Substitutions in a minibinder against a Cryptosporangium thioredoxin-type protein

Target, a thiol-disulfide isomerase or thioredoxin from Cryptosporangium (possibly a single domain): MSTRFRLAAVAVSLALVAGCNGGDAEEPATAASTGAASFRGSGFAACPAPTGSPRADSPLADVPALPCMDGSGSTVTVGAPTGRPLVLNLWGSWCPPCGEELPAFVRLSRTAGDRLTVVGVNTSDDAKRAVAAAGDLDVTFANVFDRGERVRKALSVNALPATAFVAADGRVVHVYRGTPLTDTTLRALVRQHLGVQVE

Starting binder, 81 residues: DDLRRAIDRLERYLRRRGRDPDRRDLYYYAYTLYLAHQNSGRYRDDPRLNELLDDMLDYVMKGDYRGFRRAFDEYKRRVRR

Predicted complex (target, then binder):
Amino acid sequence: MSTRFRLAAVAVSLALVAGCNGGDAEEPATAASTGAASFRGSGFAACPAPTGSPRADSPLADVPALPCMDGSGSTVTVGAPTGRPLVLNLWGSWCPPCGEELPAFVRLSRTAGDRLTVVGVNTSDDAKRAVAAAGDLDVTFANVFDRGERVRKALSVNALPATAFVAADGRVVHVYRGTPLTDTTLRALVRQHLGVQVE
Amino acid sequence: DDLRRAIDRLERYLRRRGRDPDRRDLYYYAYTLYLAHQNSGRYRDDPRLNELLDDMLDYVMKGDYRGFRRAFDEYKRRVRR
């Protein structure tokens, strides 16, 4: 009874409900534009540029491009390799235990230099609340807006917070699901799964 | 034990809030229950209890508090038997 089987069937049905009587049929493009506008002046860093396509064997292979929260209007495919190890932090403003660990990711992002990239995946959230919560915690590393929970479902993550450790070539090496990470435990997992030491 | 304490805390919270739980608070209690369940020896691998926990967390994310209560009531009943 795997949660993976339940998630795979649902993603397509939302696209079919676009038939409205009365002529309001163009919601997808408007929603994307509203998301980008909501992030103008947010203070998030630009999202990393991909170096290639997602690996076919990645659980993230079919995750669509998601809005970058830097206010640029750009989108990013988080399953695509960036040429560096990647730490994906799945969080939401509605998630108090996510707030407990985010400071450790802020410090990791500030000390790692070019050895790895930290990207937040803001999950099932409201744009204004996400920006406000991030501001309260000084989260300025790059984030993608995942209102539809595409990353969480692709990784079969049932509870947040969760962290994916992704190799430079885009392979998902490990998904951590547990108590909120501290500086010590986060750096240990980074070393263990990505081979990177960060002071 | 830690699982029964987590159940009792969530139950008390829901009694206080009635039909209007706060999404953040409800998630905190559901997450605490999830962690206690993962550390329970007897219940950790029960497929039905795992399904109910998954449903509870998904209901919080959707804001479906009636669905949450139904799943939690079933979870309680199975653990307390």
């Amino acid at each position: 009874m795997s949660t993976r089987f339940r998630l795979a069937a649902v993603a397509v049905s939302l696209a079919l409900v676009a038939g409205c009587n009365g002529g309001d049929a163009e919601e997808p493009a408007t929603a994307a534009s509203t998301g980008a506008a909501s992030f103008r002046g947010s203070g998030f860093a630009a999202c990393p540029a991909p170096t290639g396509s997602p690996r076919a064997d990645s659980p993230l292979a079919d995750v669509p491009a998601l809005p970058c929260m830097d206010g640029s209007g750009s989108t990013v495919t988080v399953g695509a390799p960036t040429g560096r190890p990647l730490v994906l932090n799945l969080w939401g403003s509605w998630c108090p235990p996510c707030g407990e660990e985010l400071p450790a990711f802020v410090r990791l992002s500030r000390t790692a230099g070019d050895r790895l990239t930290v990207v937040g995946v803001n999950t099932s959230d409201d744009a204004k609340r996400a920006v406000a919560a991030a501001g309260d915690l000084d989260v300025t590393f790059a984030n993608v807006f995942d209102r539809g929970e595409r990353v969480r479902k692709a990784l079969s993550v049932n509870a947040l917070p969760a962290t994916a450790f992704v190799a430079a070539d885009g392979r998902v090496v490990h998904v951590y699901r547990g108590t909120p990470l501290t500086d010590t435990t986060l750096r240990a997992l980074v070393r263990q799964h990505l081979g990177v030491q960060v002071e | 034990d830690d699982l029964r304490r987590a159940i009792d805390r969530l139950e008390r919270y829901l009694r206080r809030r009635g039909r209007d739980p706060d999404r953040r608070d409800l998630y905190y209690y559901a997450y605490t229950l999830y962690l206690a369940h993962q550390n329970s020896g007897r219940y950790r691998d029960d497929p039905r209890l795992n399904e109910l926990l998954d449903d509870m967390l998904d209901y919080v994310m959707k804001g479906d508090y009636r669905g949450f209560r139904r799943a939690f009531d079933e979870y309680k009943r199975r653990v307390r038997r």

The site comprised the target's Ser93 to Pro97 and Val157 to Pro161 stretches, along with Ser124, Glu149, Arg152 and Gly178 to Pro180. The binder met it with helices 2 and 3; residues numbered up to 81 are the binder's, and higher numbers are the target's. All structures and binding effects were computed rather than measured, and may be mistaken. Each design was made from the baseline, the best sequence so far, and compared with it.

1. The first design put lysine in place of Arg23, serine in place of Tyr28, alanine in place of Leu35 and arginine in place of Leu57. Arg23 had contacted target Trp94 and Ser124, Leu57 had rested on Ala159, and the other two had only grazed the target. Predicted binding was far weaker, and the substitutions were dropped. No reliable complex emerged; a charge beside nonpolar Ala159 may have contributed.

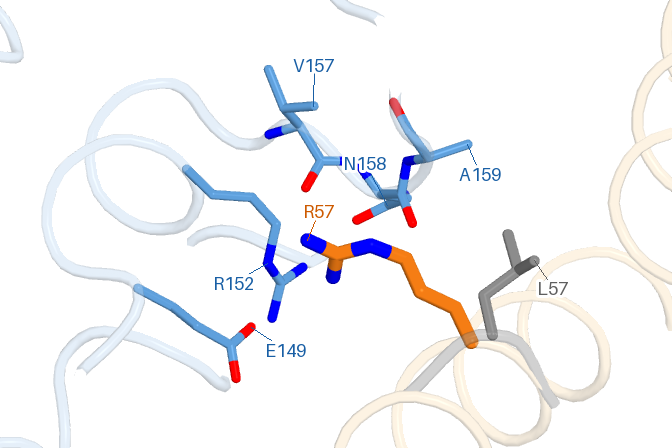
Arginine (new, orange) in place of Leu57 (old, gray), overlaid on the baseline pose near target Arg152, Asn158 and Ala159 (blue). These views use one predicted model apiece and draw its polar contacts as dashes; the text follows the consensus of the predictions, so the two can differ.

2. Tyrosine went in place of Arg24, which had lain against target Trp94 and Pro96 and hydrogen-bonded to the Ser93 backbone. Predicted affinity rose, and this design became the baseline. Tyr24 kept the packing without the hydrogen bond, and binder Tyr27 gained contact with Pro96. An aromatic ring probably suited these nonpolar rings better than a charged side chain.

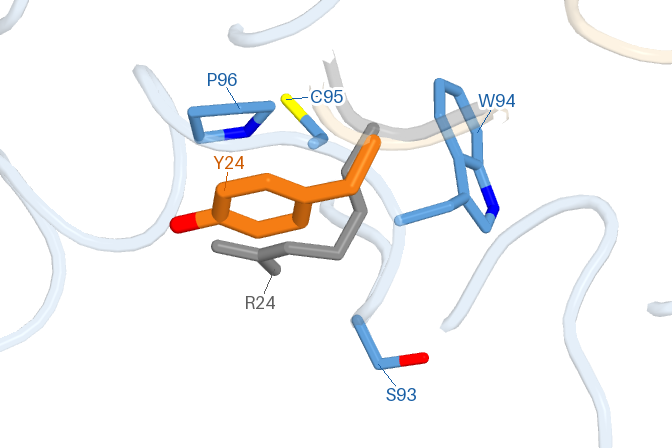
Tyrosine in place of Arg24, with target Ser93, Trp94 and Pro96.

3. This design had serine in place of Arg23, isoleucine in place of Tyr24, leucine in place of Tyr27 and valine in place of Met61. All four originals had touched target Trp94, and Tyr27 had also hydrogen-bonded to the Leu160 backbone. It scored far below the baseline. The binder could not be placed with confidence, plausibly because the smaller side chains no longer enclosed Trp94.

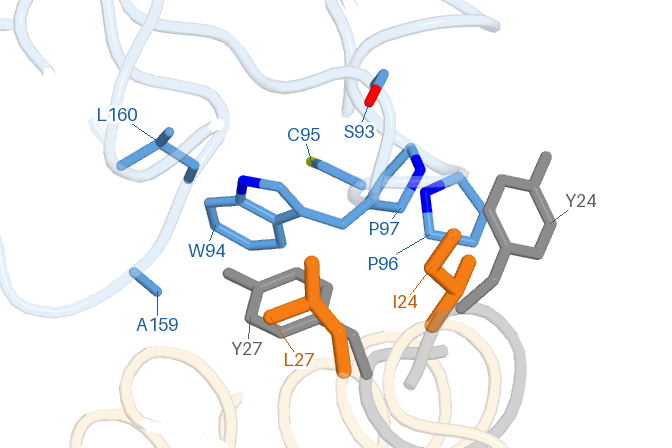
Leucine in place of Tyr27 and isoleucine in place of Tyr24, overlaid on the baseline pose near target Trp94, Pro96 and Leu160.

4. Isoleucine in place of Arg23 was paired with lysine in place of Asp54. The old residues had hydrogen-bonded to target Ser124 and Asn158, respectively. Predicted affinity fell sharply, leaving the baseline unchanged. The binding geometry was uncertain. Isoleucine's side chain cannot hydrogen-bond, but the charge reversal at 54 could equally have been responsible.

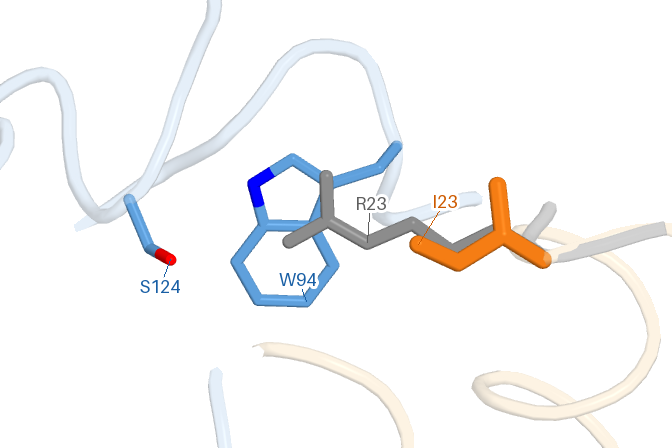
Isoleucine in place of Arg23, overlaid on the baseline pose near target Trp94 and Ser124.

5. Helix 3 received asparagine in place of Asp54, the partner of target Asn158, and phenylalanine in place of Met61, which had lain against Trp94 and Arg152. Predicted binding was stronger, and both substitutions were carried forward. Asn54 retained the hydrogen bond, Phe61 additionally reached Glu149, and binder Tyr27 packed against Leu160. The ring may have filled the space better, although neither substitution was tested alone.

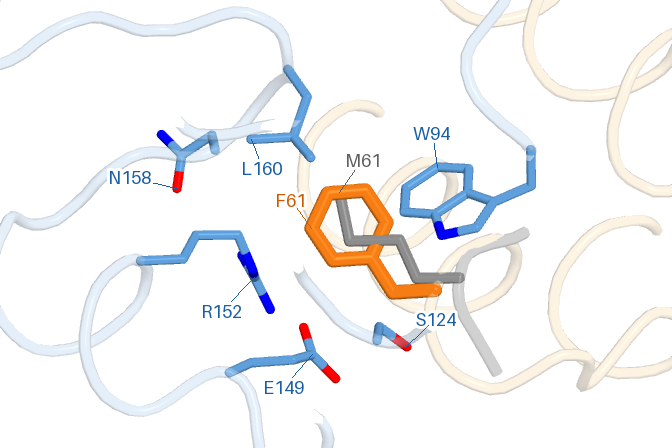
Phenylalanine in place of Met61, with target Trp94, Glu149 and Arg152.

6. Isoleucine was put in place of Leu57, which had touched target Ala159, and aspartate in place of Arg66, a helix 4 residue without lasting target contact. Predicted affinity was much lower, and neither was kept. No dependable pose was obtained. Isoleucine's branching near the backbone may have fitted poorly, or the charge reversal may have disturbed the binder.

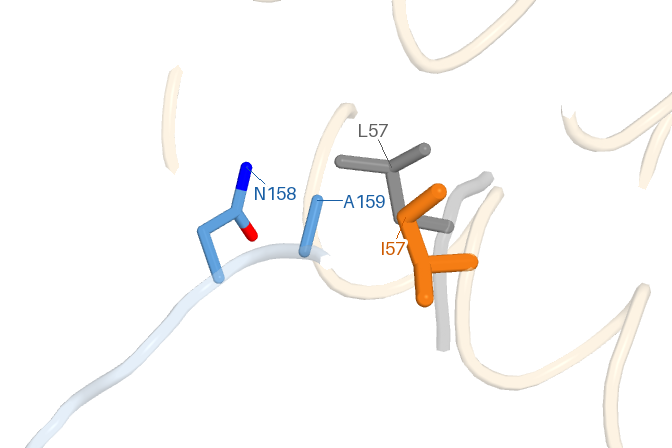
Isoleucine in place of Leu57, with target Asn158 and Ala159.

7. Glutamate in place of Tyr34 accompanied asparagine in place of Asp58. Tyr34 had covered target Ala159, while Asp58 had formed a salt bridge with Arg152 near the like-charged Glu149. The design scored far below the baseline. Glu34 hydrogen-bonded to Asn158, and binder Tyr28 and Leu35 gained contacts, but the salt bridge disappeared and binder Arg23 lost Trp94 and Ser124. Those losses apparently outweighed the gains.

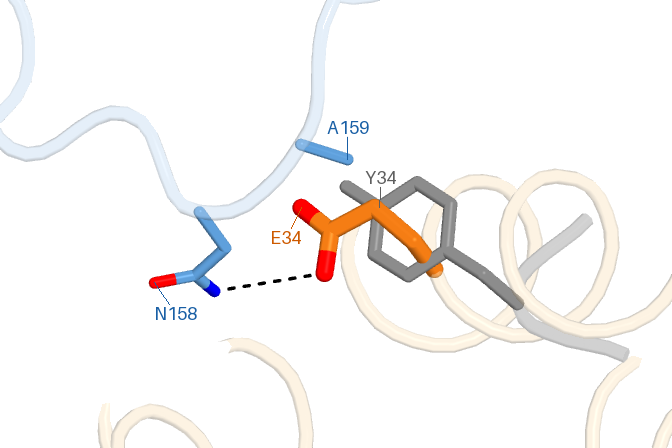
Glutamate in place of Tyr34, with target Asn158 and Ala159.

8. The substitutions were histidine in place of Tyr28, alanine in place of both Thr32 and Leu33, and methionine in place of Leu57. Tyr28 had contacted target Pro96 and Leu57 had contacted Ala159; the others had no persistent target partner. Predicted affinity increased, and all four entered the baseline. His28 and Met57 only brushed the target, while binder Phe61 gained Ala159. Flexible methionine may have made room for that ring, but its contribution was not isolated.

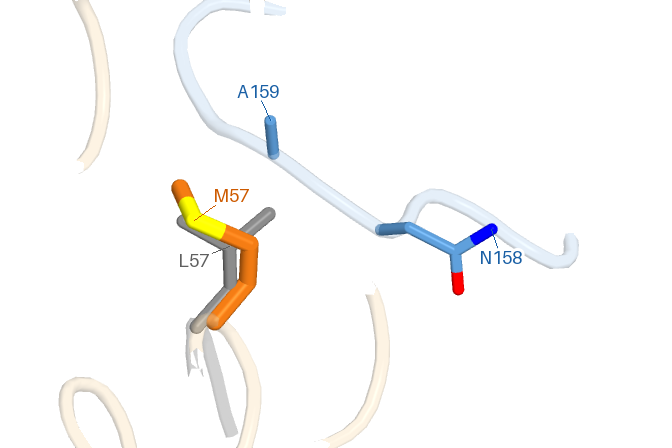
Methionine in place of Leu57, with target Asn158 and Ala159.

9. This design put phenylalanine in place of Tyr24, isoleucine in place of Tyr27, serine in place of Met57 and tyrosine in place of Asp58. The original tyrosines had covered target Trp94 and Pro96, Met57 had skimmed Asn158 and Ala159, and Asp58 had paired with Arg152. Predicted binding was far weaker, and the baseline stood. No convincing complex formed, possibly because both the salt bridge and Tyr27's hydrogen-bonding ring were removed.

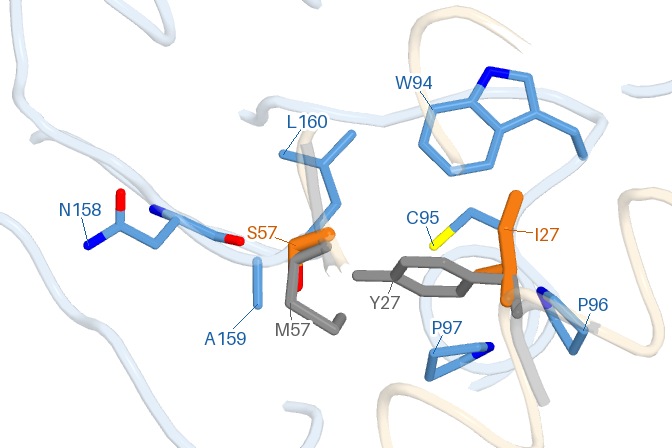
Isoleucine in place of Tyr27 and serine in place of Met57, overlaid on the baseline pose near target Trp94, Ala159 and Leu160.

10. Lysine went in place of Arg23, phenylalanine in place of Tyr24, leucine in place of Met57 and tyrosine in place of Phe61. Met57 had lain near target Ala159 and the others against Trp94, with Arg23 also hydrogen-bonding to Ser124. Predicted affinity decreased, and none was retained. Tyr61 added hydrogen bonds to the Asn158 and Leu160 backbones but lost packing against Ala159 and Leu160, and Lys23 no longer bonded to Ser124. The new bonds may not have repaid these losses.

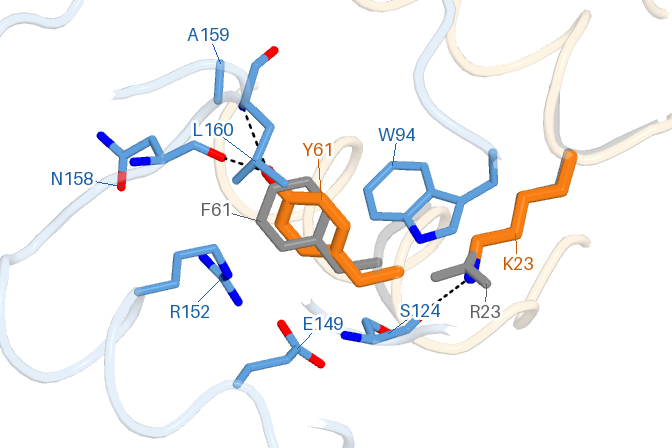
Tyrosine in place of Phe61 and lysine in place of Arg23, with target Trp94, Ser124, Asn158 and Leu160.

11. Aspartate returned in place of Asn54, beside target Asn158, and methionine in place of Phe61, which had touched Trp94, Glu149, Arg152, Ala159 and Leu160. Predicted affinity was about the same, so the baseline was kept. Asp54 hydrogen-bonded to Asn158, and Met61 still reached Trp94, Arg152 and Ala159. The advantage seen in design 5 thus seemed to depend on the surrounding residues.

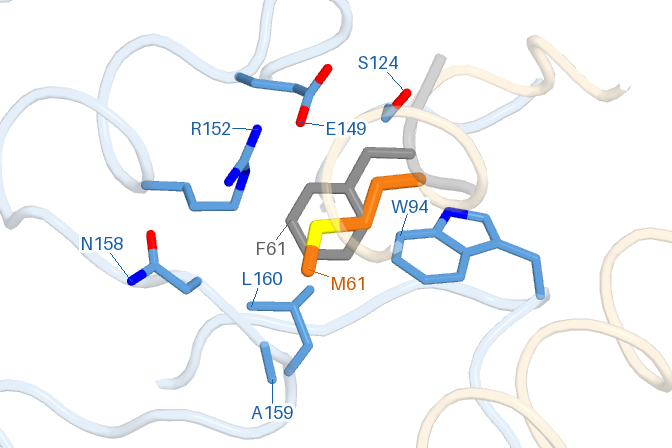
Methionine in place of Phe61, with target Trp94, Arg152 and Ala159.

12. Valine was tried in place of Pro21, a loop residue with no regular target contact. The design scored about level with the baseline and was not adopted. Val21 also stayed off the target, which probably explained the tolerance, although binder Tyr34 gained contact with Asn158.

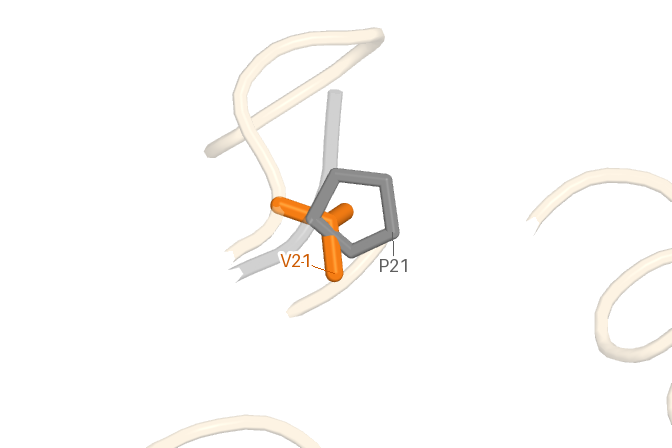
Valine in place of Pro21, with no target residue near enough to draw.

13. This design combined glutamate in place of Asp2, histidine in place of Tyr43, valine in place of Met57 and methionine in place of Phe61. Only the last two had engaged the target, Met57 lightly and Phe61 broadly. Predicted affinity fell steeply, and the design was discarded. Val57 touched Ala159, while Met61 kept only Trp94 and Arg152. Since design 11 had tolerated Met61, branched Val57 was a plausible cause, though the noncontacting substitutions could not be excluded.

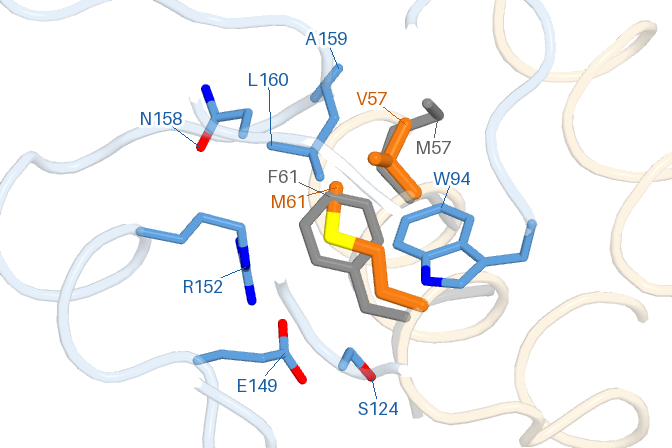
Methionine in place of Phe61 and valine in place of Met57, with target Trp94, Arg152 and Ala159.

14. Aspartate went in place of Arg19, a loop residue lacking a stable target partner. Predicted binding was essentially unchanged, and the baseline remained. Asp19 found no partner either, suggesting that charge mattered little here.

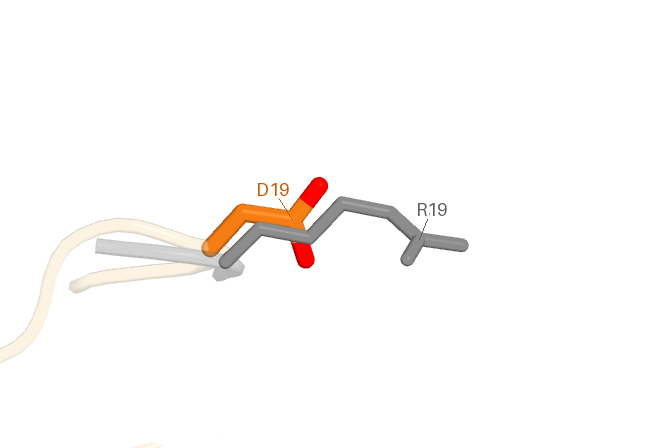
Aspartate in place of Arg19, with no target residue in drawing range.

15. Isoleucine was introduced in place of Val60, which had made no consistent target contact from helix 3. Predicted affinity held about steady, and valine was retained. Ile60 just reached Trp94, presumably too lightly to matter.

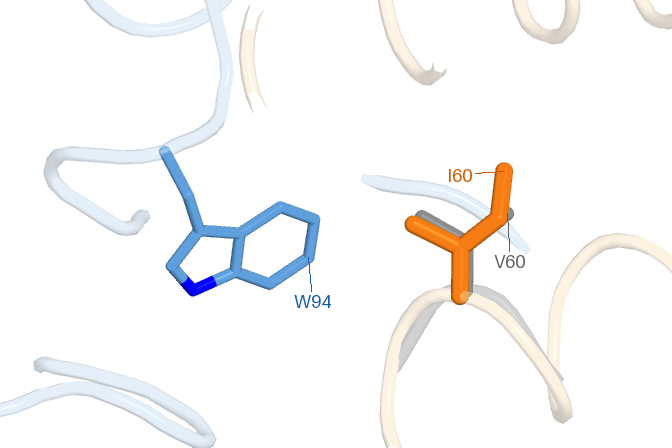
Isoleucine in place of Val60, with target Trp94.

16. Glutamate in place of Arg9, in helix 1, was combined with isoleucine in place of Val60; neither original had kept contact with the target. The design scored about the same as the baseline, which stayed. Ile60 again grazed Trp94, and Glu9 remained outside the interface, where its charge apparently had little effect.

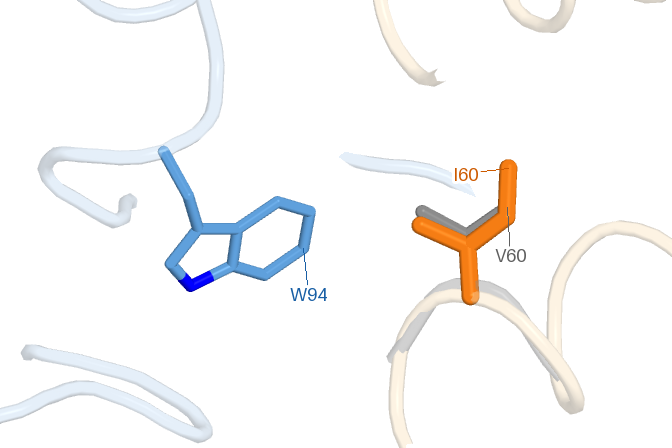
Isoleucine in place of Val60 in design 16, beside target Trp94.

The best sequence overall was design 8, which carried Tyr24, His28, Ala32, Ala33, Asn54, Met57 and Phe61. Its interface was modelled with confidence, and its predicted binding was far stronger than that of the starting binder.

Final binder: DDLRRAIDRLERYLRRRGRDPDRYDLYHYAYAAYLAHQNSGRYRDDPRLNELLNDMMDYVFKGDYRGFRRAFDEYKRRVRR

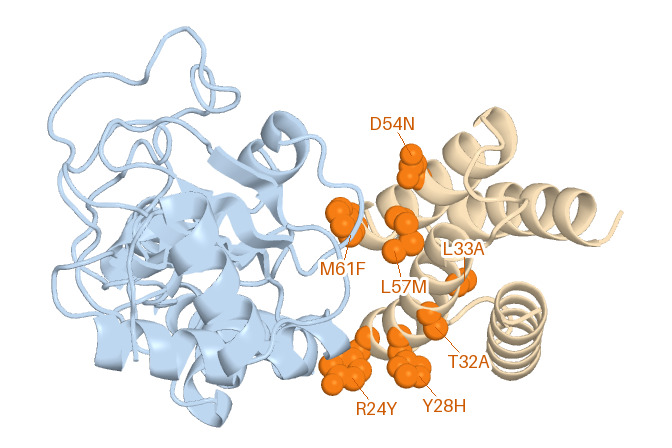
The final complex, with the target pale blue, the binder pale orange and side chains that differ from the start as orange spheres.

The predictions favored aromatic cover from binder helix 2 over the target's nonpolar surface: Tyr24 on Trp94 and Pro96, Tyr27 across Trp94 to Pro97, Tyr31 on Pro97, Pro161 and Pro180, and Tyr34 on Ala159. Tyr27 and Tyr31 also hydrogen-bonded to the target backbone, although Tyr31 was never varied. The favored polar anchors were binder Arg23, bonded to target Ser124, and binder Asp58, paired with target Arg152. Helix 3 did best with methionine at 57, nonpolar phenylalanine or methionine at 61, and asparagine or aspartate at 54. The predictions disfavored replacing Arg23 or Asp58, putting an aliphatic residue at 27, and putting a small, charged or beta-branched residue at 57, though each of these was tested only alongside other substitutions.